The target is large ribosomal subunit protein eL33 from Tetrahymena thermophila: MAKTSTSPVAPTRLWVKAAFTGFRRSKHTQNSNQALLKLQNVNTKEDVAFYQGKRVVYIYKGQKKNGSNYRTIWGRIGKAHGNNGVAVARFAHNLPPQAIGSVLRVMLYPNRA

The starting design is an antibody Fv: VH: QVQLQESGPGLVKPSETLSLTCTVSGFSIDLFFDHWVRQAPGKGLEWLGVIDDEGNTAYNTPFTSRLTISVDTSKNQFSLKLSSVTAADTAVYYCARQQHLALKHWGQGTLVTVSS VL: EIVLTQSPDFQSVTPKEKVTITCRASQSVGKSLHWYQQKPDQSPKLLIKHATYLESGIPSRFSGSGSGTDFTLTINSLEAEDAATYYCQQSYDLPLTFGQGTKLEIK

In silico complex, binder last:
């Protein structure tokens, strides 16, 4: 199927998928602001490093505000967790536990976040 | 072993549209970012734009009004159209496929000359 | 737009010598900086990705270092086949940009 470019007037979004698989746990403190994200097509610890520092967004449906039903929680990709393409991400607000299993968006470029 | 090959006319008249196609072969993937880069004779590399597998694009600023990049995933092809060309658009045009933000796979390049 | 400035523009080098090429970014790009080699009449070839990671199949005499704004490509013991033009490229932000290139020739 042929695909055409989007209009130059609208911002172009370039992002990769990440699955939120759970929270990082520590017996010293809760780490609810540290999420484990499986990055799509990222399969090694070395490959996670290429995404470190990228912004990531959880988009969810909430109460209508400013004409929109959608809300966001932003975070950043941190260091690898293990050797299989999982990264630790830190978020501005804790992700809700109901978001486990959701697909998040890792923004490749800061101006497009 | 991803392979890319550019194709299209090598000569384009001023004010007309430059049209190129990149054919991608090798293994199949479900997520890709494909780029066009050009190089004027004796000059450096200039990034033109990118397209993903869903058709989302971004273009280099001087080209936003003249450049269209499109993708046909059923044919494993993506294309470049650059309108209103001048002699300044004479260059070798490369297609490239990104891996983890680096441009890992490159075509051999095709020279396009803009001349009357 | 992030400008990448390479140094030197040109260098004539004796085989077996160590070569250092620098790339300076106009603003921080973290480690989102890549190096390419382009031999005459050939397409660019990825050498180093993400500032320091050697691409598969590239000889170990090539190495990269740096982060933020200052990056270095090093060829530890130059071989004749390394005569080429070298480009840095940032992937931190759009538009993607390349340095102006550094041409290496063999004496």
């Amino acid at each position: 199927m042929a695909k055409t470019s989007t209009s130059p007037v609208a911002p172009t979004r370039l992002w990769v998928k990440a699955a939120f698989t759970g929270f990082r746990r520590s017996k010293h403190t809760q780490n609810s602001n540290q999420a484990l994200l499986k990055l799509q097509n990222v399969n090694t610890k070395e490959d996670v490093a290429f995404y470190q520092g990228k912004r990531v967004v959880y988009i969810y449906k909430g109460q209508k505000k400013n004409g929109s039903n959608y809300r966001t929680i932003w975070g950043r990709i941190g260091k690898a967790h293990g050797n299989n393409g999982v990264a630790v991400a830190r978020f501005a607000h804790n992700l809700p536990p109901q978001a486990i299993g959701s697909v998040l968006r890792v923004m490749l470029y800061p101006n497009r976040a | 072993q991803v392979q890319l090959q550019e194709s299209g006319p090598g000569l384009v008249k001023p004010s007309e549209t430059l049209s190129l196609t990149c054919t991608v072969s090798g293994f199949s993937i479900d997520l890709f970012f494909d780029h066009w880069v050009r190089q004027a004779p004796g000059k450096g590399l200039e990034w033109l734009g990118v397209i993903d597998d869903e058709g989302n694009t971004a273009y280099n600023t001087p080209f936003t009004s003249r450049l269209t990049i499109s993708v046909d995933t059923s044919k494993n092809q993506f294309s470049l159209k650059l309108s209103s060309v001048t002699a300044a658009d004479t260059a070798v045009y490369y297609c490239a496929r990104q891996q983890h933000l680096a441009l890992k796979h490159w075509g051999q390049g095709t020279l396009v000359t803009v001349s009357s | 737009e992030i400008v990448l400035t390479q140094s030197p523009d040109f260098q004539s080098v004796t085989p077996k010598e160590k070569v250092t090429i620098t790339c300076r970014a106009s603003q921080s790009v973290g480690k989102s900086l890549h190096w390419y080699q382009q031999k005459p009449d050939q397409s660019p070839k990825l050498l180093i990705k993400h500032a320091t990671y050697l691409e598969s199949g590239i000889p170990s005499r090539f190495s990269g270092s740096g982060s933020g704004t200052d990056f270095t490509l090093t060829i530890n013991s130059l071989e004749a086949e390394d005569a080429a033009t070298y480009y840095c490229q940032q992937s931190y932000d759009l538009p993607l940009t390349f340095g102006q290139g550094t041409k290496l020739e063999i004496k």

The site spans a strand region around Val16, a helix bearing Asp47, Phe50 and Tyr51, and loops around Asn41 and Tyr109. VH Phe33 rests on Leu14, Val16 and Leu108, while VH His100 and VL His50 meet the helix. Binder residues always carry VH or VL, and all others are the target's. Numbering is sequential along each chain. All structures and outcomes here are computed predictions, not measurements.

The first mutant has glycine in place of VH Leu101, which touches Leu108 and Tyr109, and glutamine in place of VL Tyr92, which touches Pro110. Predicted binding is essentially unchanged. The pose shifts, and new bonds, including a salt bridge from VL Lys49 to Asp47, may offset the lost packing.

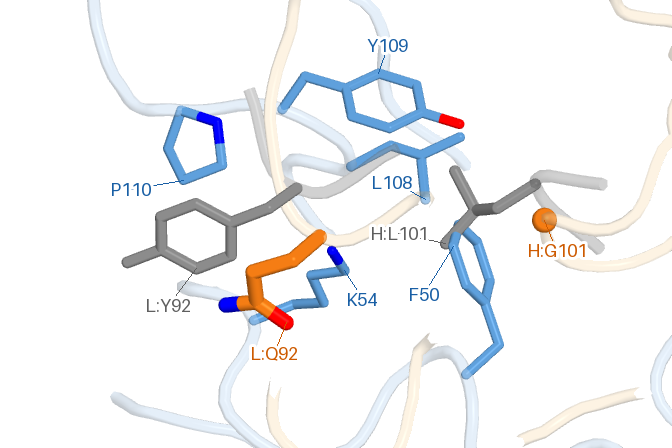
VL Gln92 and VH Gly101 with Phe50, Tyr109 and Pro110, showing old side chains gray, new ones orange and target residues blue. These views use one predicted model apiece and draw its polar contacts as dashes; only those that persist from model to model count as bonds in the text.

Next comes tyrosine in place of VH Gln98, which grazes Leu108 and Tyr109, with tryptophan in place of VL Tyr53, which lies against Glu46 and Phe50. The calculation strongly disfavors the pair. No reliable pose emerges, so contacts cannot explain why.

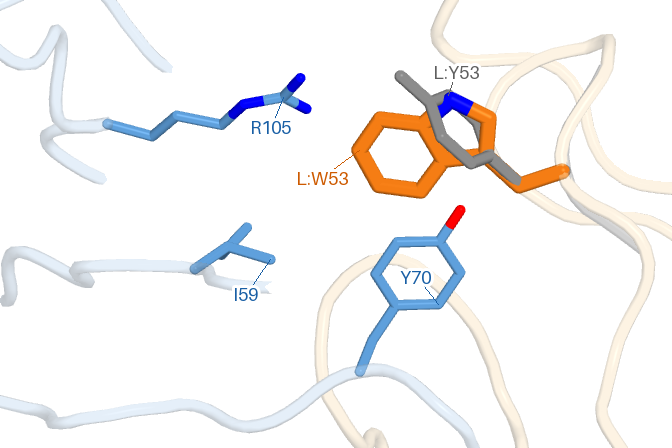
VL Trp53 with Ile59, Tyr70 and Arg105, the old binder overlaid on the new pose.

Glutamate in place of VH Asn56, which skims Thr12, Arg13 and Leu14, accompanies threonine in place of VH Tyr59, which lacks a steady contact. The pair is predicted to be neutral, probably because neither new residue engages the target much.

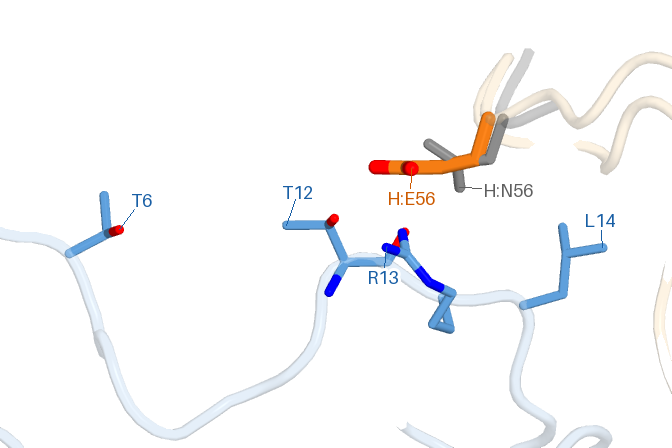
VH Glu56 with Thr12, Arg13 and Leu14.

Serine goes in place of VH Asp30, which brushes Gln40, and tyrosine in place of VH Glu54, which brushes Lys3. This mutant ranks about the same. VH Tyr54 hydrogen-bonds to Lys17, but the shifted pose sheds some packing on Val16, Glu46 and Tyr109, perhaps cancelling the gain.

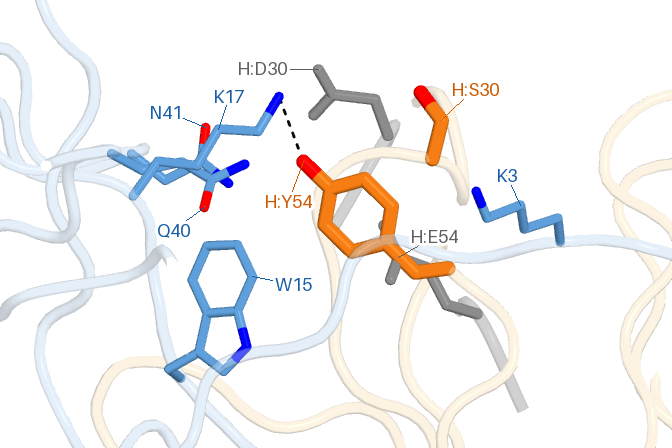
VH Tyr54 and VH Ser30 with Lys3, Lys17 and Gln40.

Another mutant puts leucine in place of VL Ser91, lightly touching Lys54 and Tyr109, and tryptophan in place of VL Tyr92, on Pro110. Predicted binding is far weaker. Two larger neighbors might crowd the interface, but the pose is too uncertain to tell.

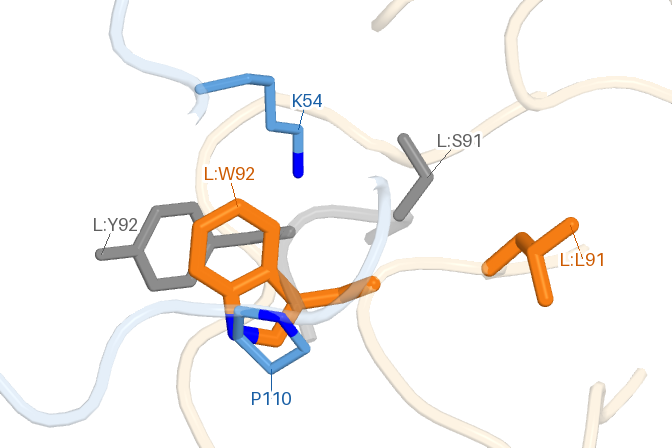
VL Trp92 and VL Leu91 with Lys54 and Pro110.

Glutamine in place of VH Leu31, which contacts Val16 and Gln40, comes with glutamate in place of VL Asp93, which contacts Pro110 and hydrogen-bonds to Asn111. Predicted binding is improved, and both edits enter the best design so far. VH Gln31 stays on Val16 and hydrogen-bonds to the backbone of Trp15 and Lys17, while VL Glu93 keeps only Pro110. An amide, both donor and acceptor, suits exposed backbone and plausibly explains the gain, although neither edit is tested alone.

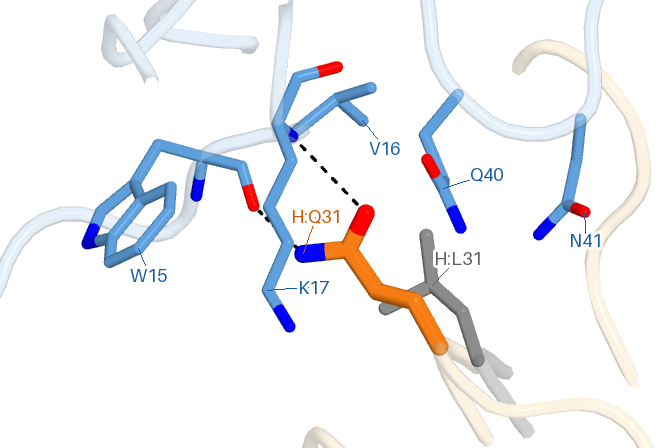
VH Gln31 with Trp15, Val16, Lys17 and Asn41.

On this background, glycine in place of VH Leu101, on Leu108 and Tyr109, joins arginine in place of VL Gly30, which has no regular partner. The ranking hardly moves. VL Arg30 bonds to the Gln52 backbone and a shifted pose gives Asp47 new partners, apparently an even trade for the contacts lost.

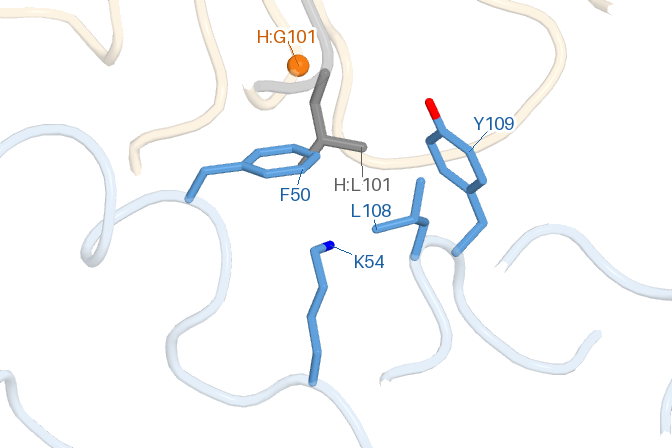
VH Gly101 with Phe50, Leu108 and Tyr109.

Asparagine in place of VL Ser32, which grazes Lys54, is paired with glutamine in place of VL Tyr92, on Pro110. Predicted binding is about unchanged. Both new residues make only glancing contacts, suggesting that this aromatic ring is dispensable.

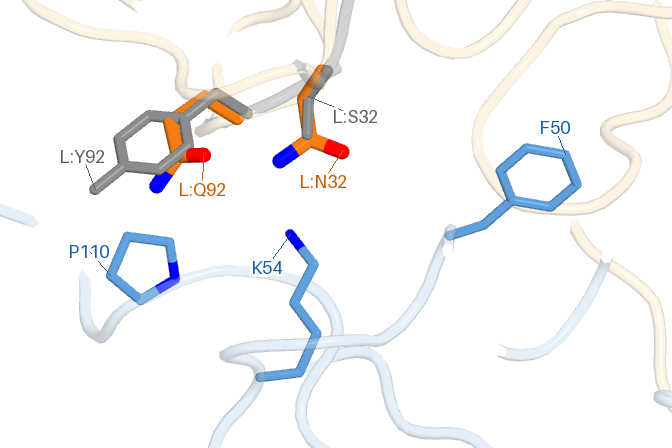
VL Gln92 and VL Asn32 with Phe50, Lys54 and Pro110.

Arginine in place of the unengaged VL Gly30 now accompanies asparagine in place of VL Ser32, near Lys54. The combination is predicted to be neutral. VL Arg30 approaches Arg76, and repulsion may counter the contacts that VH gains elsewhere.

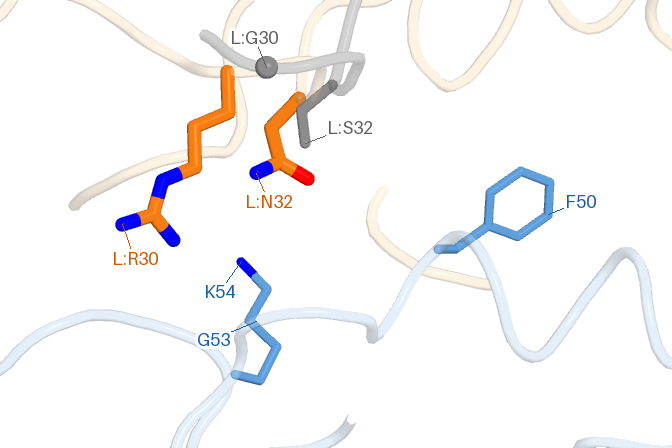
VL Asn32 and VL Arg30 with Phe50, Gly53 and Lys54.

Next is glutamate in place of VH Gln31, the partner of the Trp15 and Lys17 backbone, with aspartate in place of VL Glu93, on Pro110. The mutant ranks far worse, despite their respective salt bridges to Lys3 and Arg112. The Trp15 bond disappears, probably because a carboxylate cannot donate a hydrogen bond, and that loss may outweigh the charge pairs.

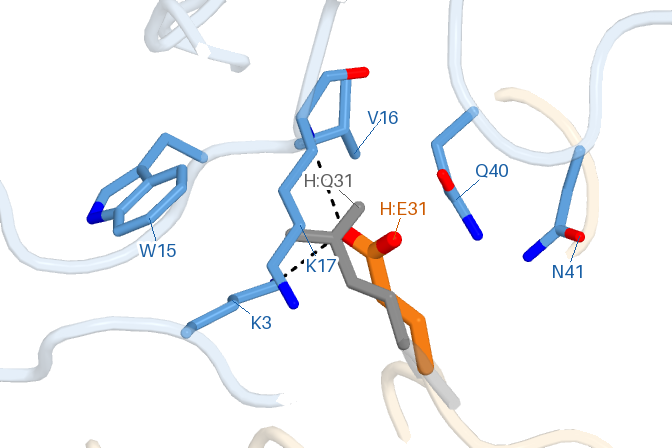
VH Glu31 with Lys3, Trp15 and Lys17.

Tryptophan in place of the backbone-bonding VH Gln31 is combined with valine in place of VH Leu101, on Leu108 and Tyr109. Predicted binding is reduced. VH Val101 meets Phe50 instead, and VH Trp31 covers Val16, Gln40 and Asn41. Losing the strand hydrogen bonds is the likelier cost.

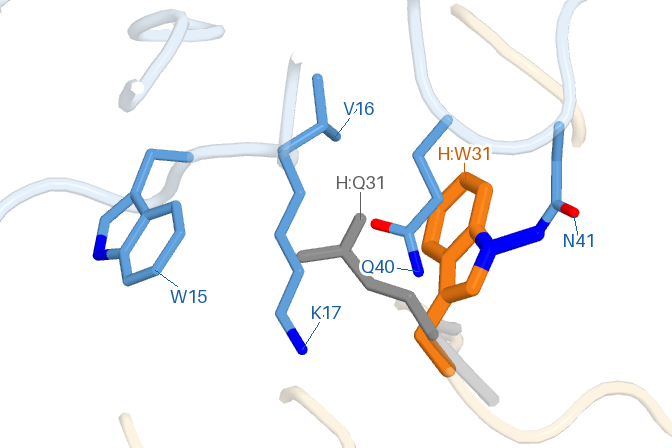
VH Trp31 with Val16, Gln40 and Asn41.

Isoleucine goes in place of VH His100, which sits among Val42, Asp47, Phe50 and Tyr51, and glutamate in place of VL Lys49, on Phe50. The pair is predicted to be highly deleterious. The binder adopts a different pose, with VH Ile100 on Ile59 and Thr72 and VL Glu49 disengaged. Either edit could be responsible: isoleucine cannot make the histidine's hydrogen bonds to Asp47 and Tyr51, and glutamate may repel Asp47.

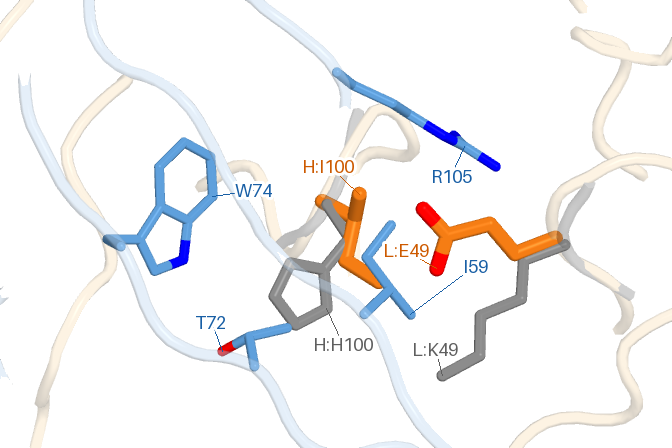
VH Ile100 and VL Glu49 with Ile59 and Thr72, the old binder overlaid on the new pose.

Serine in place of VH Asp52, which presses on Leu14, comes with asparagine in place of VL Ser32, near Lys54. The calculation slightly favors this mutant, making it the best design so far. VH Ser52 only grazes Leu14, and VL Asn32 skims Phe50 and Lys54. Removing a charge beside a hydrophobic residue may help, but the contacts say little.

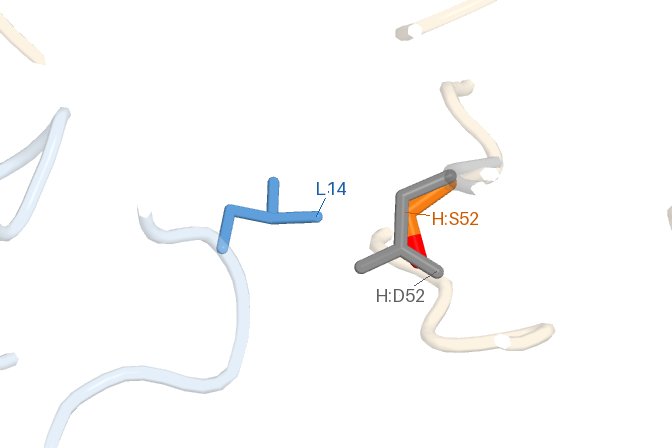
VH Ser52 with Leu14.

Histidine in place of VL Tyr53, on Glu46 and Phe50, joins tyrosine in place of VL Glu93, which touches Pro110 and here forms a salt bridge with Arg112. Predicted binding stays about level. Both replacements keep the same neighbors, so the salt bridge seems optional.

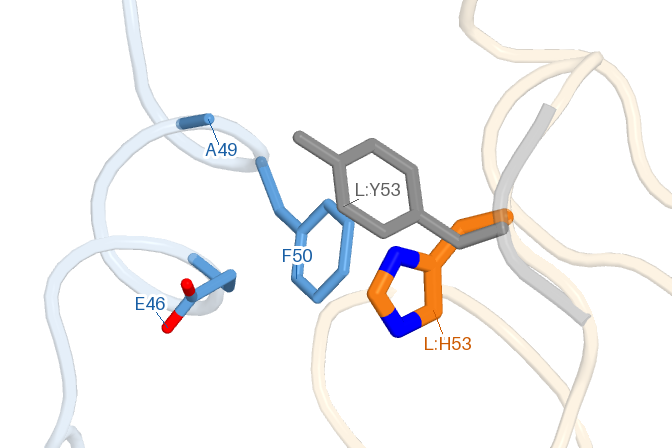
VL His53 with Glu46, Ala49 and Phe50.

Two reversions follow: leucine in place of VH Gln31, bonded to the strand backbone, and serine in place of VL Asn32, beside Phe50 and Lys54. Predicted binding is much weaker. VH Leu31 touches Val16 and Gln40 without hydrogen bonds, and VL Ser32 loses Phe50. This again points to the glutamine's amide without isolating it.

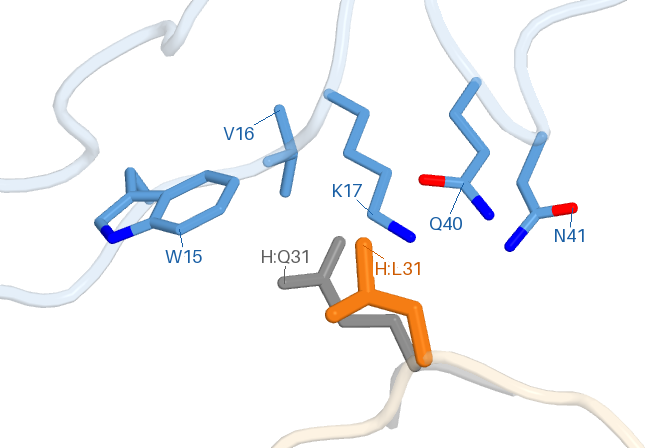
VH Leu31 with Trp15, Val16, Lys17 and Gln40.

Methionine goes in place of VL Asn32, which skims Phe50 and Lys54, and leucine in place of VL Tyr53, on Glu46 and Phe50. The calculation shows no clear preference. Both new side chains lie against Phe50, perhaps compensating for the lost ring.

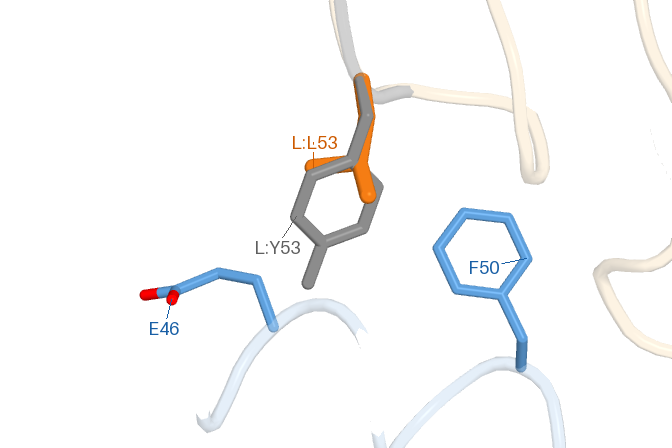
VL Leu53 with Glu46 and Phe50, the old binder overlaid on the new pose.

Tyrosine in place of VH Ile29, just reaching Asn41, accompanies glutamate in place of VH Ala58, just reaching Leu14. The mutant ranks much the same. Each larger residue makes fuller contact with its neighbor, which apparently adds little.

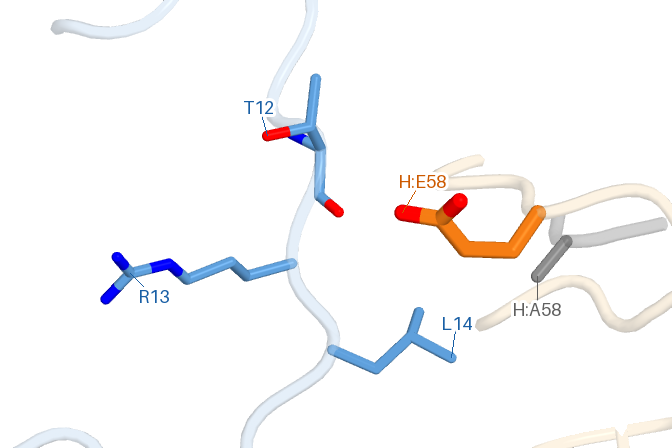
VH Glu58 with Thr12, Arg13 and Leu14.

Glycine in place of VH Leu101, still on Leu108 and Tyr109, is again paired with arginine in place of the unengaged VL Gly30. This time the pair is predicted to be beneficial, and both edits are kept. VH Gly101 merely brushes Phe50, and VL Arg30 brushes Gln52. The pose shifts, VH His100 trades its Asp47 hydrogen bond for one to the Asn41 backbone, and VH Asp30 gains a salt bridge to Lys17. Since the same pair is neutral before VH Ser52 and VL Asn32 arrive, its benefit seems to depend on that background.

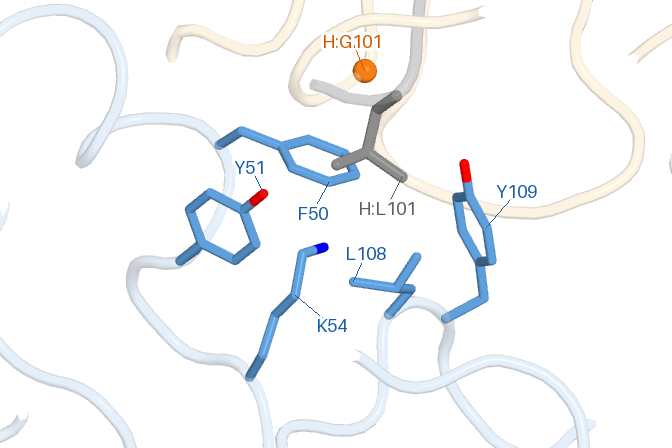
VH Gly101 with Phe50, Tyr51, Leu108 and Tyr109.

This mutant is the overall best and ranks far better than the start. It carries VH Gln31, VH Ser52, VH Gly101, VL Arg30, VL Asn32 and VL Glu93.

Its sequence is: VH: QVQLQESGPGLVKPSETLSLTCTVSGFSIDQFFDHWVRQAPGKGLEWLGVISDEGNTAYNTPFTSRLTISVDTSKNQFSLKLSSVTAADTAVYYCARQQHGALKHWGQGTLVTVSS VL: EIVLTQSPDFQSVTPKEKVTITCRASQSVRKNLHWYQQKPDQSPKLLIKHATYLESGIPSRFSGSGSGTDFTLTINSLEAEDAATYYCQQSYELPLTFGQGTKLEIK

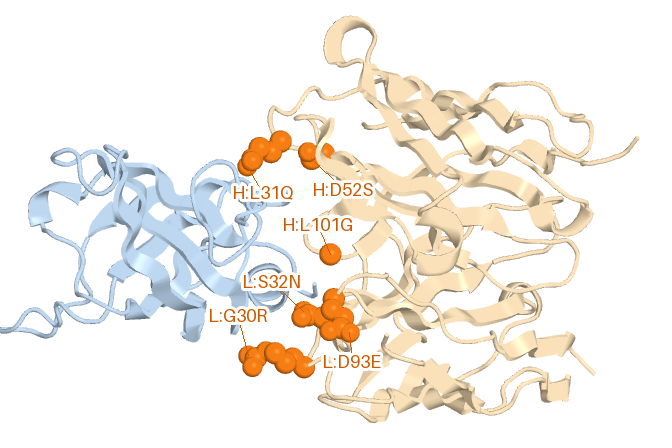
The final complex, with the target pale blue, the binder pale orange and side chains that differ from the start as orange spheres.

The predictions favor a binder that hydrogen-bonds to the Trp15 and Lys17 backbone through a neutral amide at VH 31. Nearby, the best design keeps an acid at VH 30 for Lys17 and an aromatic ring, never varied, at VH 33 for Leu14, Val16 and Leu108. At the helix, VH His100 combines packing with hydrogen bonding, while VL Lys49 and VL His50 give Asp47 polar partners. VH Gln98 and VL Leu94 hold Tyr109. Small residues at VH 52 and VH 101 are favored in combination with the VL edits, and VL 53 and VL 93 accept several side chains.

With the caution that every edit comes paired, the predictions argue against leucine, glutamate or tryptophan at VH 31, isoleucine at VH 100 with an acid at VL 49, and jointly enlarging VL 91 and VL 92 or VH 98 and VL 53. Extra packing or salt bridges alone do not ensure stronger predicted binding.